# Recognizing DksA with an Antibody Fv: A Study in Side-Chain Chemistry

The target is DksA, a bacterial protein that binds RNA polymerase and regulates transcription. The binder is an antibody Fv, with a heavy chain (HC) and a light chain (LC). Residues are numbered sequentially along each chain shown.

Target sequence: MNLIAQLGLTPYEIQDEEEYMCEDQLAHFKDYLNAWKSHLLSASVHTEGQIQDDAAAIPDANDRASYESNLGFLLKRNGRERKLVARIDKSISEIDVKSYGFCRSCGADIGLKRLEARPVANECIDCKSLAEDAEKV

Starting design: VH: EVQLQESGPGLVKPGGSLSLSCAASGFTFSRTNMSWVRQTPERGLEWVAYISFRGSTRYAPSTVKGRFTVSRDNAKNTLYLQMNSLTSEDTAVYYCAANKVRGSLAFGYWGQGTLVTVSS VL: DIQMTQSPASLSASVGDRVTITCRASENILDYLAWYQQKPGKSPKLLVYNADELYEGVPSRFSGSGSGTDFSLTISSLQPEDFATYYCQHDYVRLWTFGSGTKLEIK

The two are predicted to dock like this:
């Protein structure tokens, strides 16, 4: 199941003669990004509450060793989600100044299809491929 | 070492045409996005045209008005600018420039520039 | 159309001084700003991109700051080789626009 469907949204339907990143397209991606942010923040609050509840409930040394291993996993996951929220906020800022949807390395359209799959993408497929090829060499 | 070398200076009458070239070496030209930028004392630095490593182009909207065409030959490591219907406002030093900064549209490499003069 | 206003147009300073040059955009351009140095008879050289990121090989005495509409380039201790003209440039939405430049001269 793709991300947009998990958030209860539908992909954008292009109208004939629409400009790339017109107001309707930008509004769609802002709704998408805000829904994703809300989903991630909801999950983060649950994780923080779980950490607090678990810490209060552990009196035994053996149970504490198991808890500390699980805590490391939960904190690492929470850190990744905070970084993703920061990327989402950057993308929302780009929408607000009408710069969203253009490659930061070459200025080309990223494209609606790519952005539906990865709404925080900031490079077009050509520039992404170029960077990946440079890493292999 | 990176080198970008524009073709030699040109003198053209108004309404005329001129083709500029830029020879590149010291980096993988076929994987590098390229631009033409020009400079005058009156208007300063002005971006003219852009071409991606795969051939997608962009042009300064009000400056060139379909008169300029950027192209590239990756086999010859050469960038081109065809300029038609030239006016005295096109008199400038023309630079070949490369985008070698990931995540930014800034110009990391520059040629030495070549003077184009449009005068009767 | 986004206009870039640089100030001052020229500046006199001594070796060792701390120098700050400013650039203002007519609209919010986030951090989409670069700084270039140009010496007479030479092409521009990139110093800073994305407002505050130092380009490779640029001395650490150079730094950029700002976001939105107000940006600055600072040279913390001016050296003899730093006397040049400095340009800001935005790269907002597939367009490149340069400021008019700031000429930094020896006092």
């Amino acid at each position: 199941m793709n991300l947009i469907a998990q958030l209860g949204l539908t992909p954008y339907e292009i109208q004939d003669e629409e400009e790339y990143m017109c107001e309707d397209q930008l509004a769609h991606f802002k709704d998408y990004l805000n829904a994703w942010k809300s989903h991630l923040l909801s999950a983060s609050v649950h994780t923080e509450g779980q950490i607090q509840d678990d810490a209060a409930a552990i009196p035994d040394a053996n149970d504490r060793a198991s808890y500390e291993s699980n805590l490391g996993f939960l904190l690492k996951r929470n850190g990744r989600e905070r970084k993703l929220v920061a990327r989402i906020d950057k993308s929302i800022s780009e929408i607000d100044v009408k710069s969203y949807g253009f490659c930061r390395s070459c200025g080309a359209d990223i494209g609606l299809k790519r952005l539906e799959a990865r709404p925080v993408a900031n490079e077009c497929i050509d520039c992404k491929s170029l960077a990946e090829d440079a890493e292999k060499v | 070492e990176v080198q970008l070398q524009e073709s030699g200076p040109g003198l053209v009458k108004p309404g005329g045409s001129l083709s500029l070239s830029c020879a590149a070496s010291g980096f993988t030209f076929s994987r590098t996005n390229m631009s033409w930028v020009r400079q005058t004392p009156e208007r300063g630095l002005e971006w003219v045209a852009y071409i991606s490593f795969r051939g997608s182009t962009r042009y300064a909207p009000s400056t060139v008005k379909g008169r300029f065409t950027v192209s590239r030959d990756n086999a010859k490591n050469t960038l081109y600018l065809q300029m038609n219907s030239l006016t005295s406002e096109d008199t400038a030093v023309y630079y070949c420039a490369a985008n070698k900064v990931r995540g930014s549209l800034a110009f990391g490499y520059w040629g030495q520039g070549t003077l184009v003069t449009v005068s009767s | 159309d986004i206009q870039m206003t640089q100030s001052p147009a020229s500046l006199s300073a001594s070796v060792g001084d701390r120098v700050t040059i400013t650039c203002r955009a007519s609209e919010n351009i986030l951090d989409y700003l670069a700084w270039y140095q140009q010496k007479p008879g030479k092409s521009p050289k990139l110093l800073v991109y994305n407002a505050d990121e130092l380009y490779e090989g640029v001395p650490s005495r150079f730094s950029g700051s700002g976001s939105g509409t107000d940006f600055s380039l600072t040279i913390s201790s001016l050296q003899p080789e730093d006397f040049a003209t400095y340009y800001c440039q935005h790269d907002y939405v597939r367009l490149w626009t340069f400021g008019s430049g700031t000429k930094l001269e020896i006092k």

Every structure and every effect on binding described here is a structure prediction model's plausible estimate; nothing was measured.

In the starting model, the HC covers the target loop from Arg104 to Gly107 with Leu105 of its third CDR, while Arg31, Phe53 and Arg54 face Asp126, Leu130 and Asp133. HC Arg102 sits among target Glu123, Glu135 and Ala131, with Lys128 close by. The LC lies along the helix carrying Lys90, Ser93, Glu94 and Val97. Target Arg104 sits between the chains, held by LC Asn50 and Asp91. This design is the first reference; each variant is compared with the best design so far.

## HC Leu105Met with LC Tyr92Ala

This variant pairs a mutation in the third HC CDR with one in the third LC CDR. It is favored by the calculation and becomes the reference. Leu105 lies against target Arg104, Ser105, Cys106 and Gly107; Met105 keeps the last two. LC Tyr92 gives up a side-chain hydrogen bond to the backbone of Val97 and its packing there, leaving Ala92 only a slight touch on Ser99. The lost contacts do not explain the gain, and the two mutations are not separated.

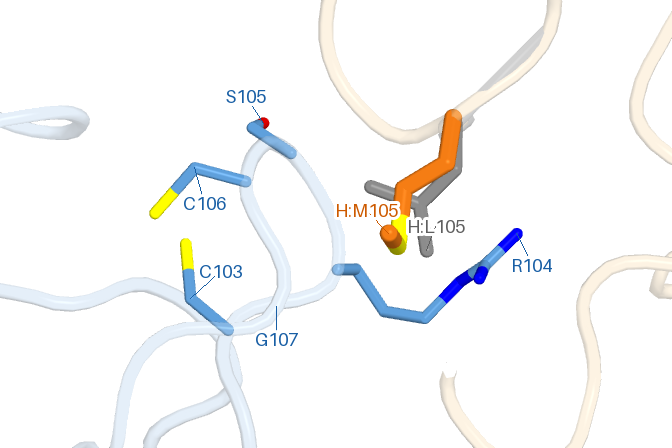
HC Leu105Met near target Cys103, Arg104, Ser105, Cys106 and Gly107, with the old side chain gray, the new one orange and the target's residues blue. These views use one predicted model apiece and draw its polar contacts as dashes; the description keeps to bonds found in a majority of the models.

## LC Tyr32Asp with LC Arg94Tyr

Both mutations fall in the LC, in its first and third CDRs. The pair is disfavored by the calculation, so the reference stays. Tyr32 spans target Lys90 and Arg104 and hydrogen-bonds to Glu94; Asp32 forms only a salt bridge with Arg104. Tyr94 trades contact with Phe102 for Gly107. Asp32 probably suffers from being small and from sharing a negative charge with nearby Glu94, though the share of each mutation is unknown.

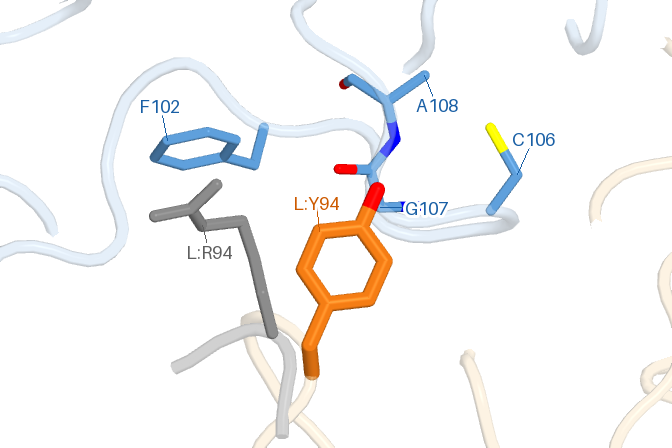
LC Arg94Tyr near target Phe102, Cys106, Gly107 and Ala108.

## HC Gly103His, HC Ser104Thr and LC Leu30Pro

Two neighbors in the third HC CDR change along with one residue in the first LC CDR. The calculation is neutral, and the reference is kept. His103 retains the backbone hydrogen bond to target Ser105 and adds contact with Glu123. Thr104 loses the backbone pairing with Arg104 that Ser104 has. Pro30 still meets Val97 but leaves Ser93 and Glu94. Gains and losses may offset one another; the combination cannot show which matter.

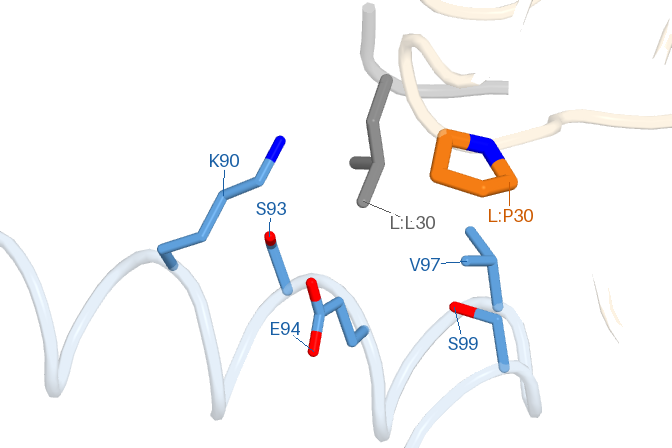
LC Leu30Pro near target Lys90, Ser93, Glu94, Val97 and Ser99.

## HC Asn33Ala

This single mutation lies in the first HC CDR, facing target Ser105 and Cys106. The calculation favors it, and Ala33 enters the reference. Asn33 makes only marginal contact, whereas Ala33 sits snugly against Cys106. Beside it, HC Tyr50 gains contact with Gly107 and a side-chain hydrogen bond to the backbone of Ala108. A likely reason is that a small, nonpolar residue suits this spot better than an amide with no partner.

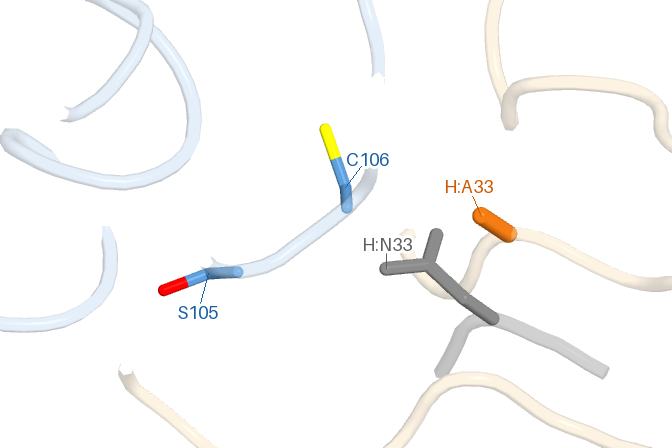
HC Asn33Ala near target Ser105 and Cys106.

## LC Asp31Ser

Here the first LC CDR loses a charge. The outcome is neutral by the calculation, and Asp31 remains in the reference. Asp31 forms a salt bridge with target Lys90; Ser31 has no steady contact. The pair is probably worth little in the model, perhaps because exposed charges pay a cost in shed water.

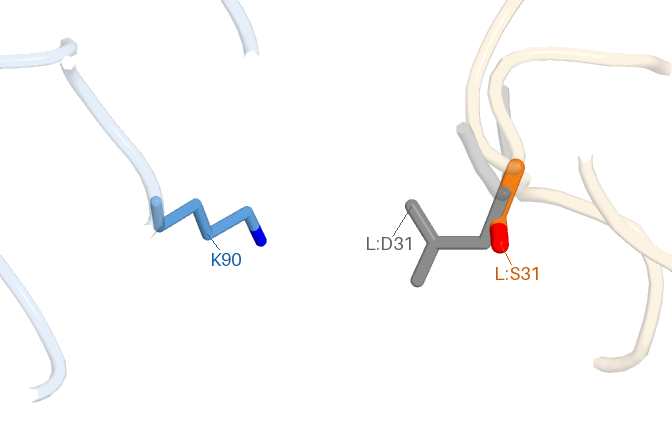
LC Asp31Ser near target Lys90.

## HC Ser104Tyr

The mutation puts a large aromatic side chain in the third HC CDR. It is strongly disfavored by the calculation, and the reference is unchanged. Residue 104 keeps its backbone pairing with target Arg104, but contacts elsewhere fall away: Ala33 leaves Cys106, and Tyr50 loses Gly107 and its bond to the backbone of Ala108. The bulk of Tyr104 probably disturbs the neighboring fit.

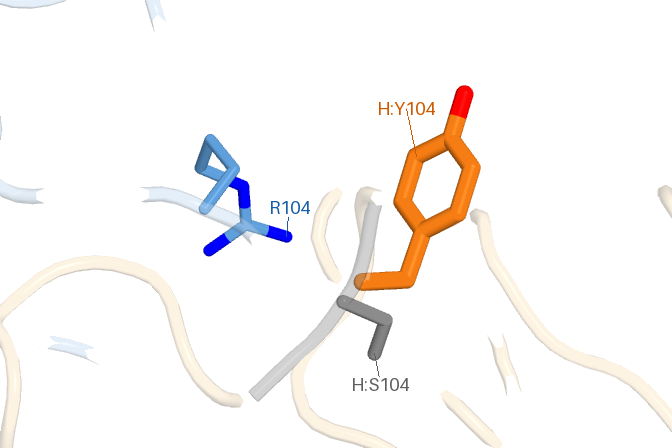
HC Ser104Tyr near target Arg104.

## HC Ser104Glu

At the same position, this variant introduces a negative charge. It too is strongly disfavored by the calculation, leaving Ser104 in the reference. Glu104 keeps the backbone pairing and even adds a salt bridge with target Arg104, yet HC Met105 loses its own backbone pairing with that residue. Like Tyr, Glu is much larger than Ser, so size is a plausible common fault, though the contacts alone do not account for so large a drop.

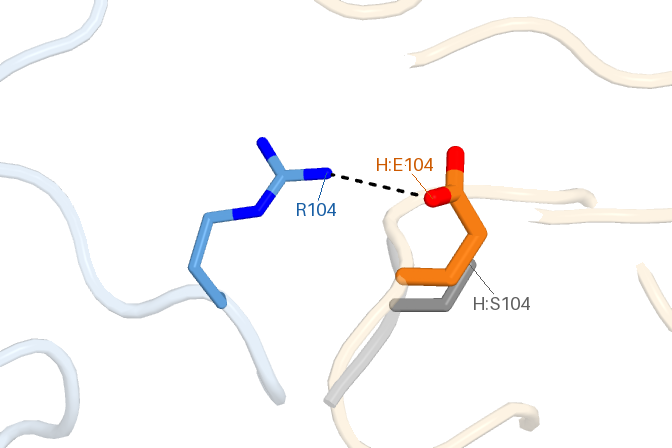
HC Ser104Glu near target Arg104.

## HC Arg58Lys with LC Tyr32Asn

One mutation is in the second HC CDR, the other in the first LC CDR. Together they are disfavored by the calculation, and neither is kept. Arg58 hydrogen-bonds to the backbone of target Gly107; Lys58 instead pairs with Asp109. Asn32 loses Tyr32's contacts with Lys90, Glu94 and Arg104, and LC Asp91 lets go of Arg104. The short Asn probably cannot replace the broad Tyr, but the effect of Lys58 is not isolated.

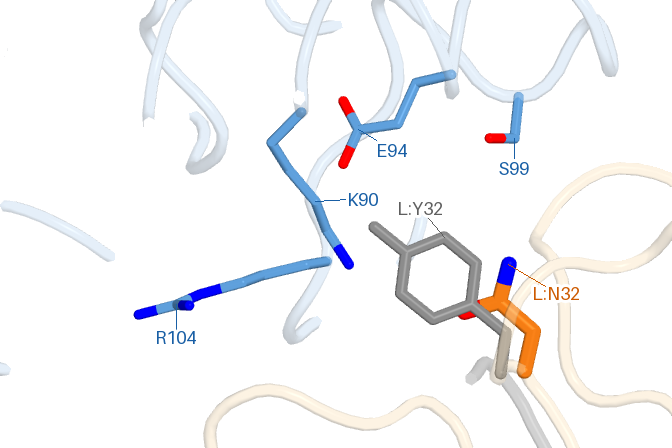
LC Tyr32Asn near target Lys90, Glu94, Ser99 and Arg104.

## LC Leu30Gln

This variant changes one residue of the first LC CDR, above the target helix. The calculation disfavors it, and Leu30 stays. Leu30 rests on Ser93, Glu94 and Val97; Gln30 keeps the first two but loses Val97, as does neighboring LC Asn28. A polar side chain is probably a poor match for the nonpolar valine.

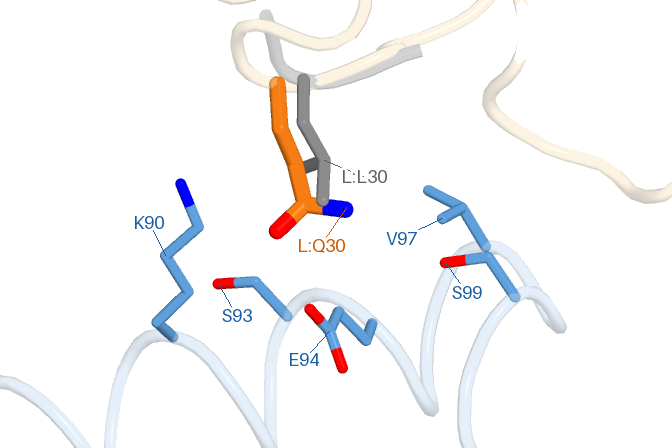
LC Leu30Gln near target Lys90, Ser93, Glu94, Val97 and Ser99.

## HC Arg31Ser, HC Ser104Gly and HC Met105Leu

Three HC mutations come together, one in the first CDR and two in the third. The calculation finds little difference, and the reference stands. Ser31 settles against target Leu130, which Arg31 only grazes. Gly104 preserves the backbone pairing with Arg104. Leu105 covers Arg104 through Gly107 but lacks Met105's backbone pairing with Arg104. As a set, these small or nonpolar replacements appear to be tolerated.

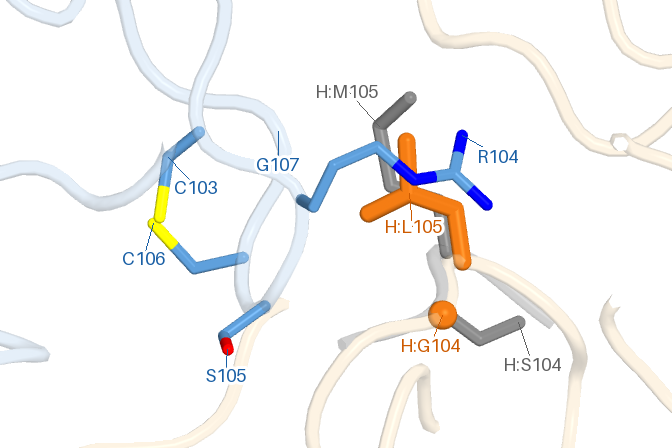
HC Met105Leu and HC Ser104Gly near target Cys103, Arg104, Ser105, Cys106 and Gly107.

## HC Ser52Val with HC Asn99Leu

These mutations add nonpolar surface in the second and third HC CDRs. The variant is neither favored nor disfavored by the calculation, so the reference is retained. Val52 gains contact with target Ala108, and Leu99 with Cys106. In exchange, Tyr50 and Arg58 lose hydrogen bonds to the backbones of Ala108 and Gly107. The new nonpolar contacts may be offset by those losses.

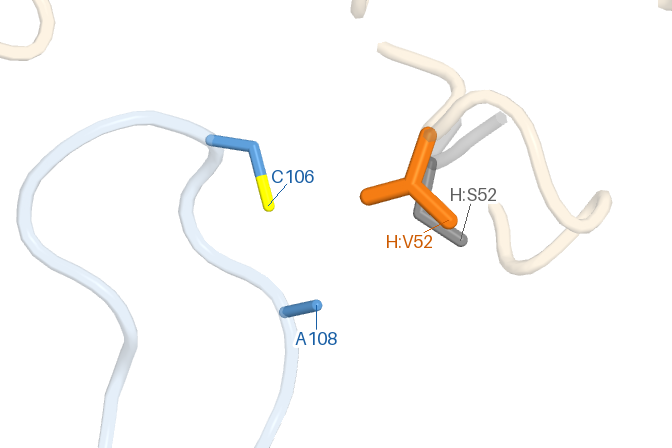
HC Ser52Val near target Cys106 and Ala108.

## HC Arg31Asp, HC Tyr50Trp and HC Asn99Leu

One mutation falls in each HC CDR. The combination is favored by the calculation, and all three are carried forward. Asp31 lies against target Leu130. Trp50 spreads over Cys106, Gly107 and Ala108, keeping its side-chain bond to the backbone of Cys106 but giving up the one to Ala108. Leu99 now meets Cys106. Broader nonpolar cover probably helps, though no single mutation can claim the gain.

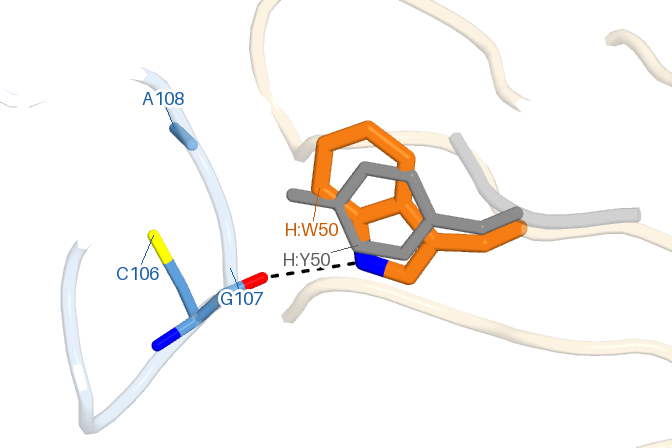
HC Tyr50Trp near target Cys106, Gly107 and Ala108.

## LC Asn50Phe with LC Asp91Gly

Both LC mutations touch the surroundings of target Arg104. The pair is strongly disfavored by the calculation, and the reference remains. Asn50 hydrogen-bonds to Arg104, while Phe50 merely leans on it. Asp91 supplies a salt bridge and a backbone hydrogen bond; Gly91 supplies no steady contact. Arg104 probably misses its polar and charged partners, but the two losses are not separated.

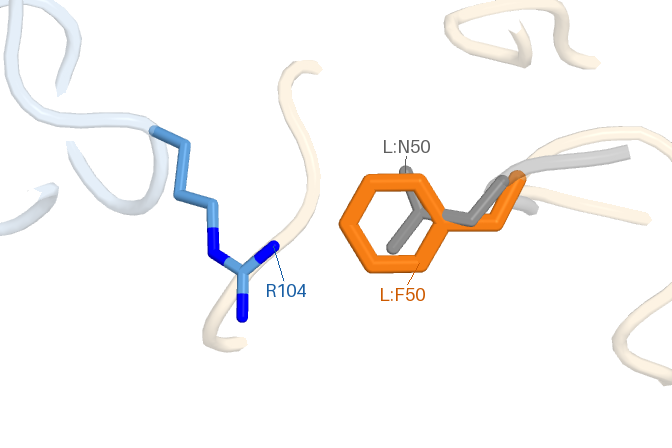
LC Asn50Phe near target Arg104.

## HC Phe53Met with LC Tyr32Met

Methionine replaces an aromatic residue in each chain. By the calculation the exchange is neutral, and both aromatics stay in the reference. Met53 still touches target Cys106 and Asp126, losing Cys127. Met32 keeps Glu94 and Arg104 and reaches Ser99, but lacks Tyr32's hydrogen bond to Glu94. Its long nonpolar side chain may preserve enough contact.

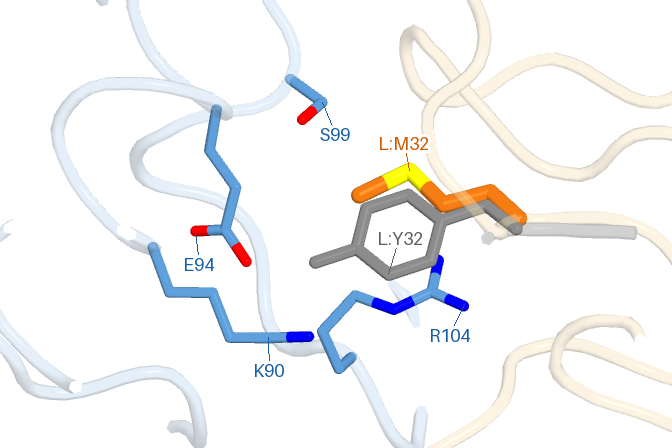
LC Tyr32Met near target Lys90, Glu94, Ser99 and Arg104.

## HC Phe53Asn

This mutation makes the tip of the second HC CDR polar. The calculation again sees no clear change, and Phe53 is retained. Phe53 covers target Cys106, Asp126 and Cys127; Asn53 replaces that packing with a hydrogen bond to Asp126. One polar bond may compensate for the lost surface.

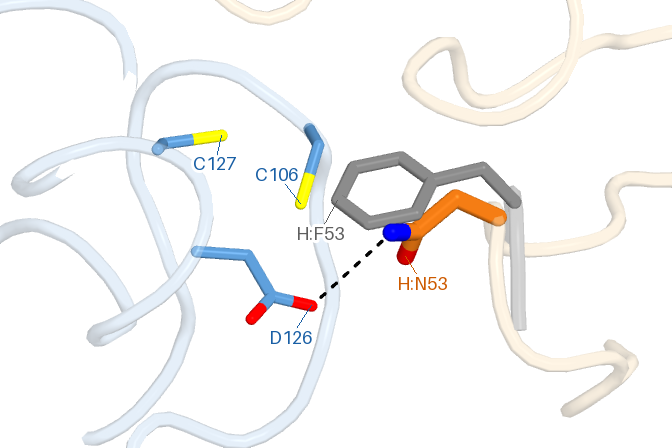
HC Phe53Asn near target Cys106, Asp126 and Cys127.

## HC Ala33Asn, HC Trp50Tyr and LC Leu95Gln

Two HC positions return to their starting residues, alongside a mutation in the third LC CDR. This variant is disfavored by the calculation, and the reference holds. Asn33 gains a side-chain hydrogen bond to the backbone of target Ser105. Tyr50, however, loses Trp50's packing on Cys106, Gly107 and Ala108, and Leu99 leaves Cys106. LC residue 95 makes no steady contact either way. Reduced nonpolar cover is the likeliest reason, with the shares unresolved.

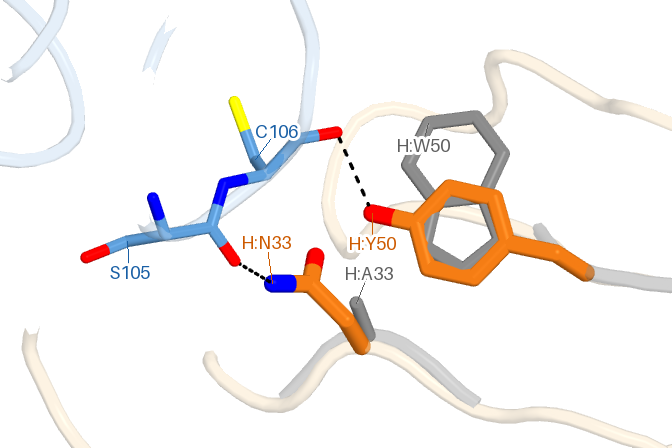
HC Trp50Tyr and HC Ala33Asn near target Ser105 and Cys106, with the old binder laid onto the new pose.

## HC Arg102Pro

The last variant removes a charge from the third HC CDR. The calculation is indifferent to it, and Arg102 stays. Arg102 forms salt bridges with target Glu123 and Glu135 and touches Ala131; Pro102 only brushes Ser105. Nearby Lys128, which shares Arg102's positive charge, may offset much of the attraction.

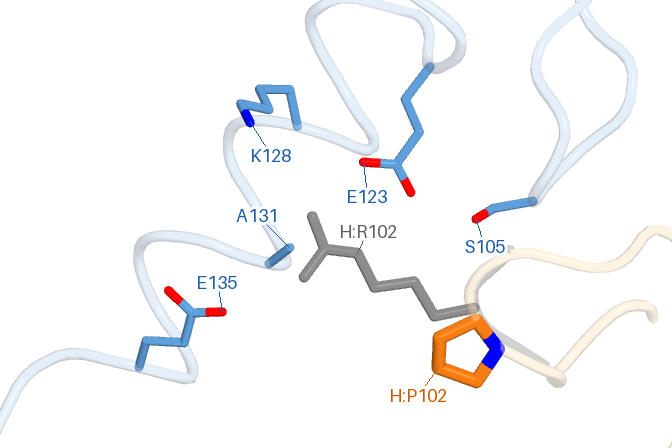
HC Arg102Pro near target Ser105, Glu123, Lys128, Ala131 and Glu135.

## The final design

The best design overall is the reference set by HC Arg31Asp, Tyr50Trp and Asn99Leu, which also carries HC Asn33Ala, HC Leu105Met and LC Tyr92Ala. It is strongly favored over the starting design by the calculation, and its interface is predicted with confidence.

Final design: VH: EVQLQESGPGLVKPGGSLSLSCAASGFTFSDTAMSWVRQTPERGLEWVAWISFRGSTRYAPSTVKGRFTVSRDNAKNTLYLQMNSLTSEDTAVYYCAALKVRGSMAFGYWGQGTLVTVSS VL: DIQMTQSPASLSASVGDRVTITCRASENILDYLAWYQQKPGKSPKLLVYNADELYEGVPSRFSGSGSGTDFSLTISSLQPEDFATYYCQHDAVRLWTFGSGTKLEIK

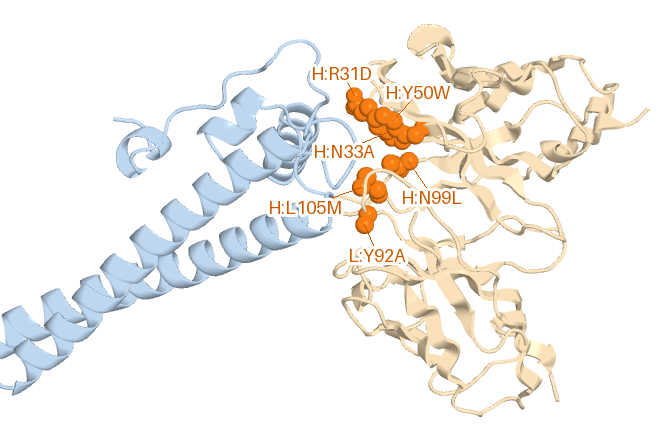
The whole final complex, with the target pale blue, the binder pale orange and the side chains that differ from the start shown as orange spheres.

## What this target wants from a binder

The predictions favor a compact, largely nonpolar HC surface over target Cys106 to Ala108. Position 33 wants a small, nonpolar residue: alanine is favored on its own. A broad aromatic at 50 and leucine at 99 fit the same picture, but their evidence comes from combinations. Position 105 accepts leucine or methionine. Position 104 should stay small, since tyrosine and glutamate are both strongly disfavored, even though glutamate gains a salt bridge.

On the LC, position 30 should be nonpolar to meet Val97; glutamine is disfavored there. Position 32 seems to need a long or broad side chain, as the variants with aspartate or asparagine fare worse and the one with methionine does not. Target Arg104 appears to want the polar and acidic partners at LC 50 and 91, though these were only changed together.

Other positions are more forgiving. HC Phe53 can become asparagine, and HC Arg102 and LC Asp31 can lose their charges, with little predicted effect. The lesson is to avoid bulk at HC 104 and polarity against Val97, and not to count on a salt bridge at the rim to improve predicted binding.